Mutating a minibinder against a 2'-phosphotransferase

The target is the 2'-phosphotransferase of Dreissena polymorpha.

Target sequence: MERDLVKLLRHAGSRDKVGMRQDGYTSLPSLQRHIGGLTEEKLRQIVRVDEKGRFSLKEIDGVLHCRATQGHSKHLGVDLNHKPATSLELAYHGTNRGAWESIKHEGLQRGRRQHIHMAQRPTEEAGIPRSSAITVIIAVDVKKANQRGVEITVSENGVVLSEGPICPCLFRSANDRSGSALDFGCRLHQ

Starting binder sequence: NNYYSSQEGRELVRDFRRAAREYRAVLRAIRATGLGPSQLSRPDRRQLDDALEDLEDASWDLQDYQ

Predicted complex (target, then binder):
Amino acid sequence: MERDLVKLLRHAGSRDKVGMRQDGYTSLPSLQRHIGGLTEEKLRQIVRVDEKGRFSLKEIDGVLHCRATQGHSKHLGVDLNHKPATSLELAYHGTNRGAWESIKHEGLQRGRRQHIHMAQRPTEEAGIPRSSAITVIIAVDVKKANQRGVEITVSENGVVLSEGPICPCLFRSANDRSGSALDFGCRLHQ
Amino acid sequence: NNYYSSQEGRELVRDFRRAAREYRAVLRAIRATGLGPSQLSRPDRRQLDDALEDLEDASWDLQDYQ
Repeated sequence: MERDLVKLLRHAGSRDKVGMRQDGYTSLPSLQRHIGGLTEEKLRQIVRVDEKGRFSLKEIDGVLHCRATQGHSKHLGVDLNHKPATSLELAYHGTNRGAWESIKHEGLQRGRRQHIHMAQRPTEEAGIPRSSAITVIIAVDVKKANQRGVEITVSENGVVLSEGPICPCLFRSANDRSGSALDFGCRLHQ
Repeated sequence: NNYYSSQEGRELVRDFRRAAREYRAVLRAIRATGLGPSQLSRPDRRQLDDALEDLEDASWDLQDYQ
């Protein structure tokens, strides 16, 4: 049920098909039409026990609504009205050596999601998966990005977001699992 | 013991590993041409971009899971 909720709120075919508002909120009655057996009690339980803070509840005109706090597919075009990340110095993107071969020259791009997703902390404390599939950590200079017109914001659950692109010129550093520095450079400034 | 959590975790790991293998295969094929990233044909560029998007998407789902 939780998986179905995440899929619906992040990856619905369109906002209109599920009655999703521009701010990403979808009413409980609408969610119930797409998720069998969903009750208000179950929805509140799912949101309350989710340690990642992936959902937000709001009562709109007396009706309970839910949205994903981040992770939306690009085609949904939601406006989450997040605050600028003006107080952060660094934001961290976890990836692997394979993807790094492209990112080190091309930078970060949002791809299929509406945003590039980053963390406020650099390491396993930032929720690195148990599989240890994440072998490269990129530190993005948030102040420099904002100064160059690359907006960096923070979601309700503390995930750092940008529509990008984030040029390698905006990387402060990139490190492998051992902490060894990795080389990178903007294609335009090589 | 969350049964759904365990099944979801296994699926996310498999999806990530598949995306990583596919991306490596594309990258290897491109390296065999001797061309740099800026010299790729449009079809090769699209293939590389698609594989990278798949890999980064699977990576975020796995990170977001736990």

All structures here are computed, so every effect on binding is a prediction rather than a measurement.

Trial 1. In the starting design, our first reference, Arg31 on helix 1 forms a salt bridge with target Glu101, while Glu53 on helix 2 lies against target Gly111 and Arg112 and pairs with that arginine's charge. What do Arg31Val and Glu53Lys do together? Result: The variant underperforms in silico, and the model cannot place it reliably. Removing two salt bridges and putting a positive charge near Arg112 could each contribute.

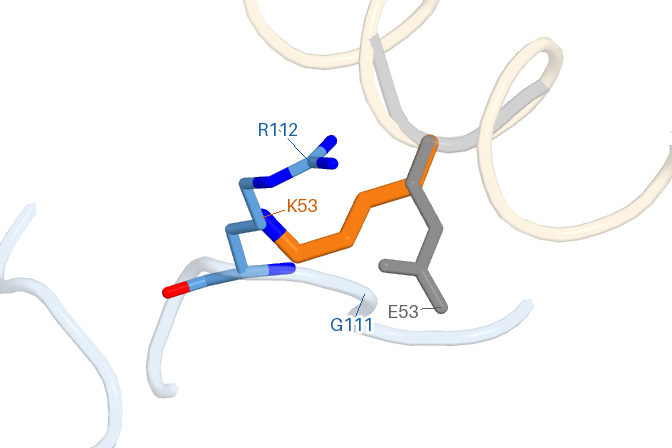
Glu53Lys near target Gly111 and Arg112, overlaid on the reference pose, with the old side chain gray, the new one orange and target residues blue. The close-ups each come from a single predicted structure, whose polar contacts are dashed; only those that persist from model to model count as bonds in the text.

Trial 2. What if Glu53Asp shortens the binder side chain that meets target Gly111 and Arg112 but keeps its charge? Result: The mutation is predicted to be deleterious, and no dependable pose emerges. Negative charge alone seems insufficient; aspartate may lack the reach to lie along these residues.

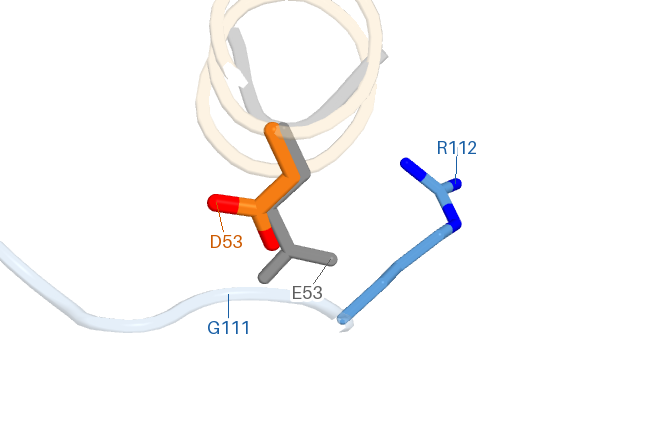
Glu53Asp near target Gly111 and Arg112, overlaid on the reference pose.

Trial 3. Pro43, on binder helix 2, has no consistent contact with the target. How does Pro43Glu fare? Result: It is predicted to be neutral. The glutamate finds no partner either, and the reference stands.

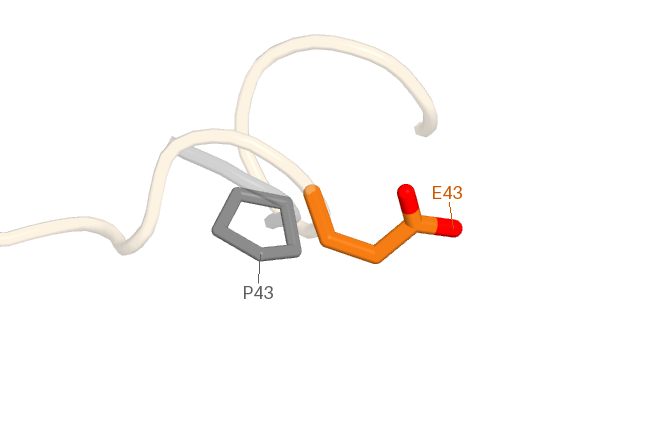
Pro43Glu, with no target residue near enough to show.

Trial 4. On binder helix 2, Leu52 rests against target Ala99, and Glu53 pairs with target Arg112. What follows from Leu52Met with Glu53Arg? Result: By the model, this variant is less likely to bind, and its placement is uncertain. Repulsion between the two arginines is plausible, though the methionine may share responsibility.

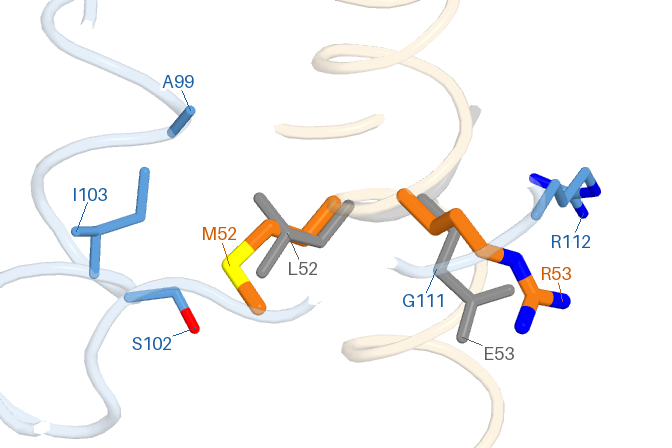
Leu52Met and Glu53Arg near target Ala99, Gly111 and Arg112, overlaid on the reference pose.

Trial 5. Gln66, in the binder's C-terminal tail, only grazes target Lys52, Ile128 and Pro129. What is the effect of Gln66Lys? Result: It is predicted to diminish binding, leaving no reliable pose. A positive charge near target Lys52 may be unwelcome, but such faint contacts offer little explanation.

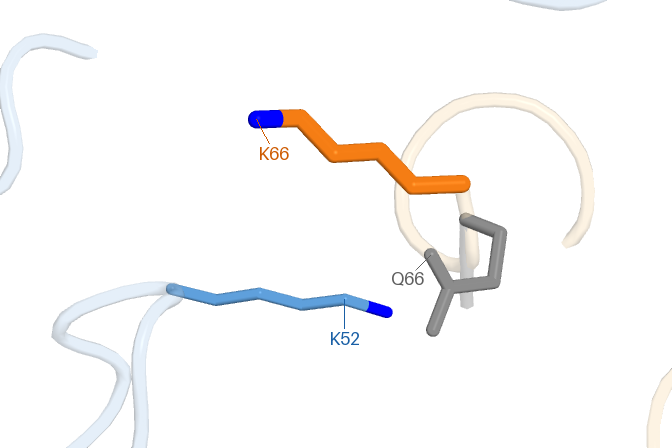
Gln66Lys beside target Lys52.

Trial 6. Binder Glu53 still lies against target Gly111 and makes its salt bridge with Arg112. What happens with the aromatic substitution Glu53Tyr? Result: The variant outperforms the reference in silico and replaces it. Tyr53 keeps the packing on Gly111 and Arg112 and adds a hydrogen bond to target Gln109. Binder Asp50 now pairs with Arg112, while binder Trp60 stops packing against target Gln70. Taken with the earlier variants, this suggests that position 53 benefits from a broad, uncharged side chain with a polar tip.

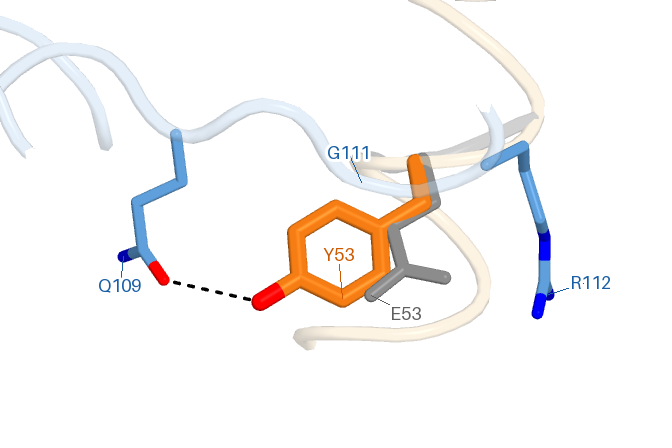
Glu53Tyr with target Gln109, Gly111 and Arg112.

Trial 7. Ala20 on binder helix 1 has no regular target partner, and Asp50 on helix 2 forms a salt bridge with target Arg112. How do Ala20Glu and Asp50Glu perform together? Result: The pair is predicted to boost binding, and both are carried into the new reference. Glu50 keeps the salt bridge and adds a hydrogen bond involving the backbone with Arg112, and binder Trp60 again packs against target Gln70. Glu20 makes no lasting contact. The longer acid at 50 may fit better, but neither mutation is tested alone.

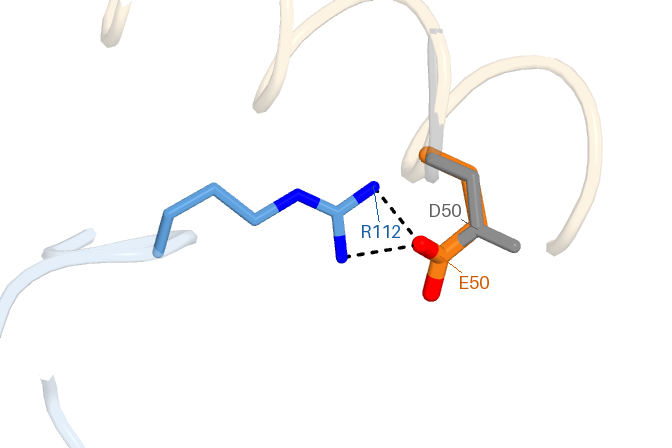
Asp50Glu with target Arg112.

Trial 8. Ser59, on binder helix 2, just brushes target Gly94 and Ile134. What does Ser59Leu do? Result: It is predicted to be beneficial, and this variant becomes the reference. Leu59 nestles against target Thr95, Asn96 and Ala133, probably filling space that serine leaves open. Nearby contacts shift: binder Glu20 gains a hydrogen bond to Asn96, binder Phe16 and Leu55 stop packing on that residue, and binder Gln63 loses its hydrogen bond to the Gly94 backbone.

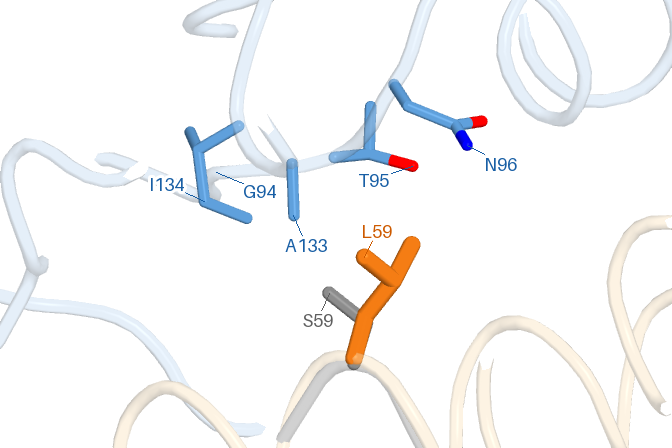
Ser59Leu among target Gly94, Thr95, Asn96, Ala133 and Ile134.

Trial 9. Val13, on binder helix 1, makes no persistent target contact. Does Val13Glu change the prediction? Result: The variant is about as likely to bind as the reference, by the model, and is not kept. Glu13 also stays clear of the target, which probably explains the tolerance.

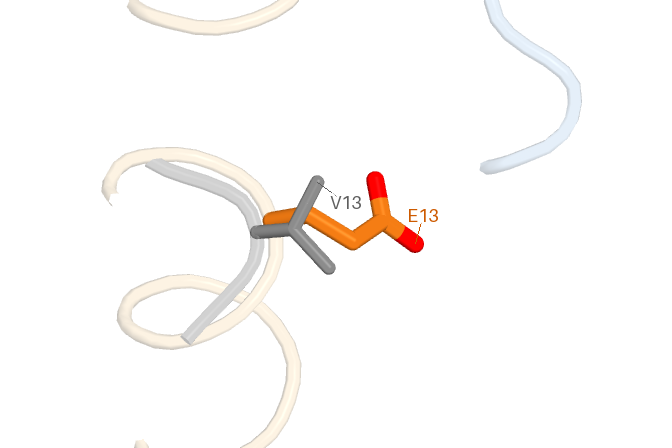
Val13Glu, with no target residue close enough to draw.

Trial 10. Phe16, on binder helix 1, leans on target Ala133. What comes of enlarging the ring with Phe16Trp? Result: The effect is predicted to be neutral, so phenylalanine stays. Trp16 touches the same alanine, and binder Gln63 recovers its hydrogen bond to the target Gly94 backbone. The extra ring area apparently finds nothing more to cover.

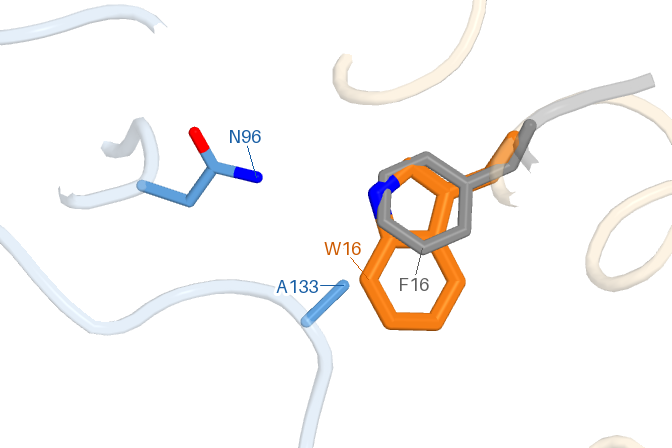
Phe16Trp near target Asn96 and Ala133.

Trial 11. Gln63, near the end of binder helix 2, packs against target Ile134 and shares a backbone hydrogen bond with target Lys52. How does Gln63Ala compare? Result: It is predicted to diminish binding sharply. Ala63 only skims target Lys52 and Arg130. Binder Trp60 shifts from target Val159 toward Arg10 and Arg113, and binder Asp64 trades its hydrogen bond to target Gln70 for a backbone one with Lys52. The glutamine's packing on Ile134 may hold this end of the helix in position.

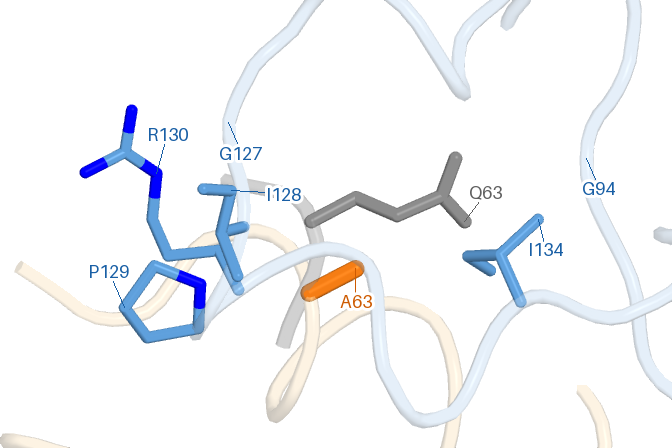
Gln63Ala near target Gly94, Pro129, Arg130 and Ile134.

Trial 12. Asp44, early in binder helix 2, has no stable contact with the target. What about Asp44Thr? Result: The variant is far less likely to bind, by the model, which finds no trustworthy pose. Interface contacts do not explain this. Aspartate often stabilizes the start of a helix, so an effect on the binder's own fold is possible.

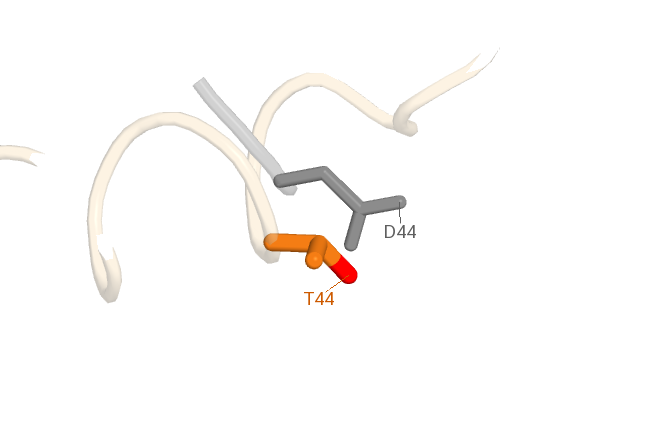
Asp44Thr, with no target residue within drawing range.

Trial 13. Arg24 on binder helix 1 has no steady partner, whereas Trp60 on helix 2 hydrogen-bonds to target Gln70 and packs against Gln70, His117 and Val159. What do Arg24Tyr and Trp60Tyr do together? Result: In silico they perform about level with the reference, which is retained. Tyr24 lies on target Gly98 and hydrogen-bonds to its backbone. Tyr60 keeps the Gln70 hydrogen bond and packs on target Gly71, Arg113 and His117. Binder Tyr23 gains contact with target Ser102, and binder Asp64 swaps its Gln70 bond for a backbone one with target Lys52. Gains and losses may cancel.

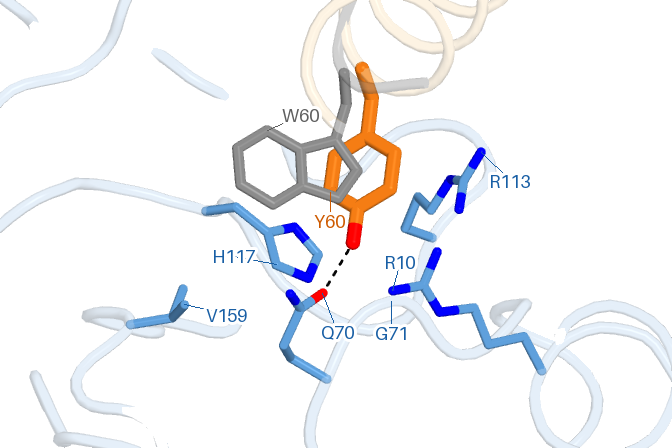
Trp60Tyr among target Gln70, Gly71, Arg113, His117 and Val159.

Trial 14. What does Arg24Tyr do alone, given that binder Arg24 makes no regular target contact? Result: It is predicted to be neutral and is not adopted. Tyr24 again packs and hydrogen-bonds at target Gly98, and binder Gln63 regains its bond to the target Gly94 backbone, so added contacts need not bring a predicted gain. Comparison with trial 13 suggests that tyrosine at 60 is also roughly neutral.

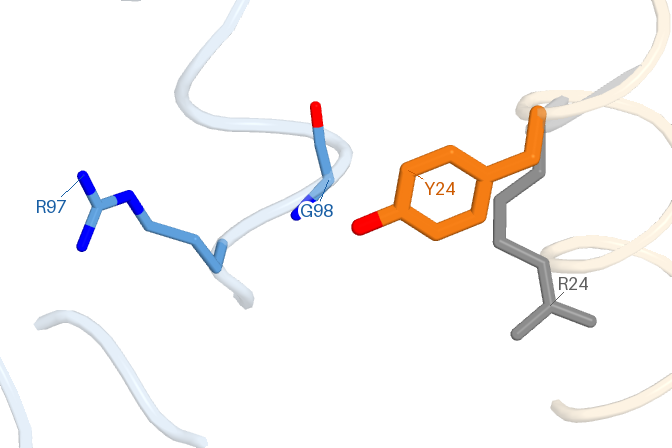
Arg24Tyr beside target Arg97 and Gly98.

Trial 15. On binder helix 2, Leu59 sits against target Thr95, Asn96 and Ala133, and Leu62 lightly touches Ala133. What is the outcome of Leu59Met with Leu62Asp? Result: The pair is predicted to be strongly deleterious, and the binder cannot be placed with confidence. Methionine may fit less snugly, or aspartate may bring an unpaired charge to the patch and weaken the helix. This trial cannot separate the two.

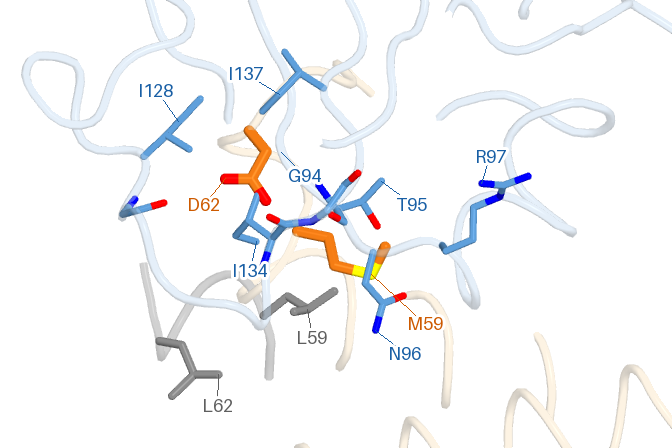
Leu59Met and Leu62Asp near target Thr95, Asn96, Pro129 and Ile134, overlaid on the reference pose.

Trial 16. In the current reference, the binder's terminal Gln66 rests on target Pro129. How does the nonpolar Gln66Leu fare? Result: It underperforms in silico. Leu66 keeps the Pro129 contact and adds a backbone hydrogen bond with target Lys52, but binder Trp60 loses contact with target Val159. Since lysine also fares worse, a neutral polar residue may suit this position, although the contacts do not settle why.

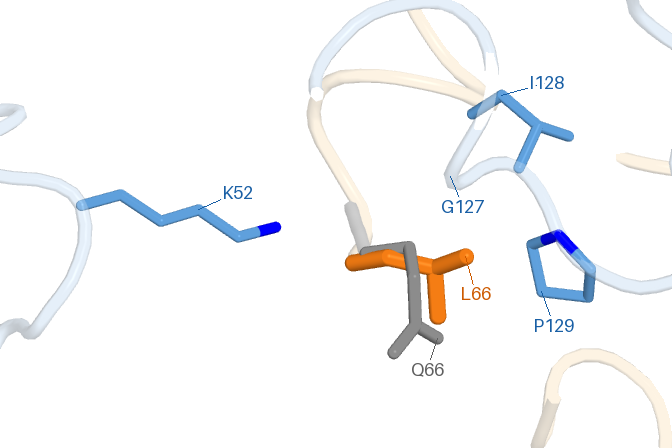
Gln66Leu near target Lys52, Gly127, Ile128 and Pro129.

Trial 17. Binder Trp60 engages target Gln70, His117 and Val159, and binder Gln63 engages target Lys52 and Ile134. What happens when Trp60Tyr and Gln63Ala are combined? Result: By the model, binding becomes much less likely. Tyr60 packs on target His93, Arg113 and His117, with no bond to Gln70. Ala63 keeps the backbone bond with Lys52 but touches target Pro129 instead of Ile134. Binder Glu50 loses its backbone bond with target Arg112, and binder Tyr53 and Asp57 stop packing on that arginine. Gln63Ala is the likelier cause, since it produces a large predicted loss by itself.

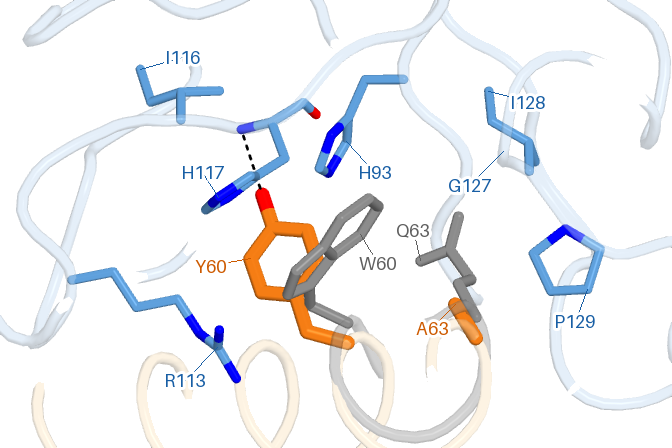
Trp60Tyr and Gln63Ala near target His93, Arg113, His117 and Pro129.

Trial 18. Glu8, on binder helix 1, lies against target Arg3. What does the shorter acid of Glu8Asp do? Result: The variant underperforms by a wide margin in silico, with no well-defined pose. Aspartate may fall short of Arg3, and it favors helices less than glutamate does, but one contact hardly explains so large an effect.

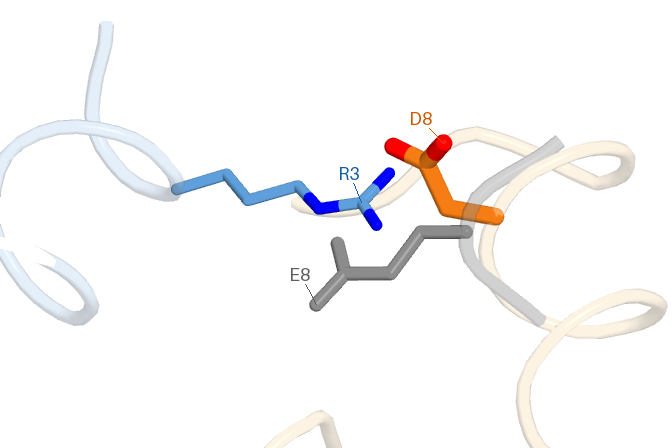
Glu8Asp near target Arg3, overlaid on the reference pose.

The best design overall is the reference from trial 8, carrying Ala20Glu, Asp50Glu, Glu53Tyr and Ser59Leu. By the model, it is far more likely to bind than the starting design, and its interface is confidently predicted.

Final binder sequence: NNYYSSQEGRELVRDFRRAEREYRAVLRAIRATGLGPSQLSRPDRRQLDEALYDLEDALWDLQDYQ

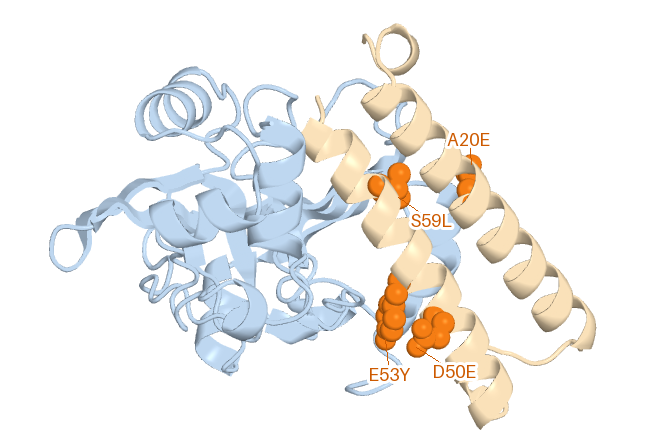
The final complex, with the target pale blue, the binder pale orange and the side chains that differ from the start as orange spheres.

What does this target want from a binder? The predictions favor acidic side chains facing its arginines: binder Glu50 and Asp54 at Arg112, Asp57 and Asp61 at Arg113, Asp64 at Arg10 and Arg54, and Glu8 and Glu11 at Arg3. Binder Arg31 and Arg45 complement target Glu101 and Glu106, and binder Glu56 hydrogen-bonds to target His93 and Thr95. Many of these roles are inferred from the model alone, without a separate mutation.

The clearest predicted gains come from side chains that cover the target's surface: tyrosine at binder position 53, across target Gln109, Gly111 and Arg112, and leucine at 59, against target Thr95, Asn96 and Ala133. The predictions also favor glutamine at 63, against target Ile134, and at 66, against target Pro129. Either tryptophan or tyrosine appears acceptable at 60, beside target Gln70 and His117, and binder Tyr23, Leu52 and Leu55 cover target Ala99.

The predictions argue against shortening the acid at binder position 8 or 53, trimming 63 to alanine, and placing lysine or leucine at 66. Positive charge at 53 and the Leu59Met and Leu62Asp pair also look unfavorable, though that evidence comes from double mutants. Away from the interface, glutamate is tolerated at 13 and 43, but Asp44 is best retained even though it has no steady target contact.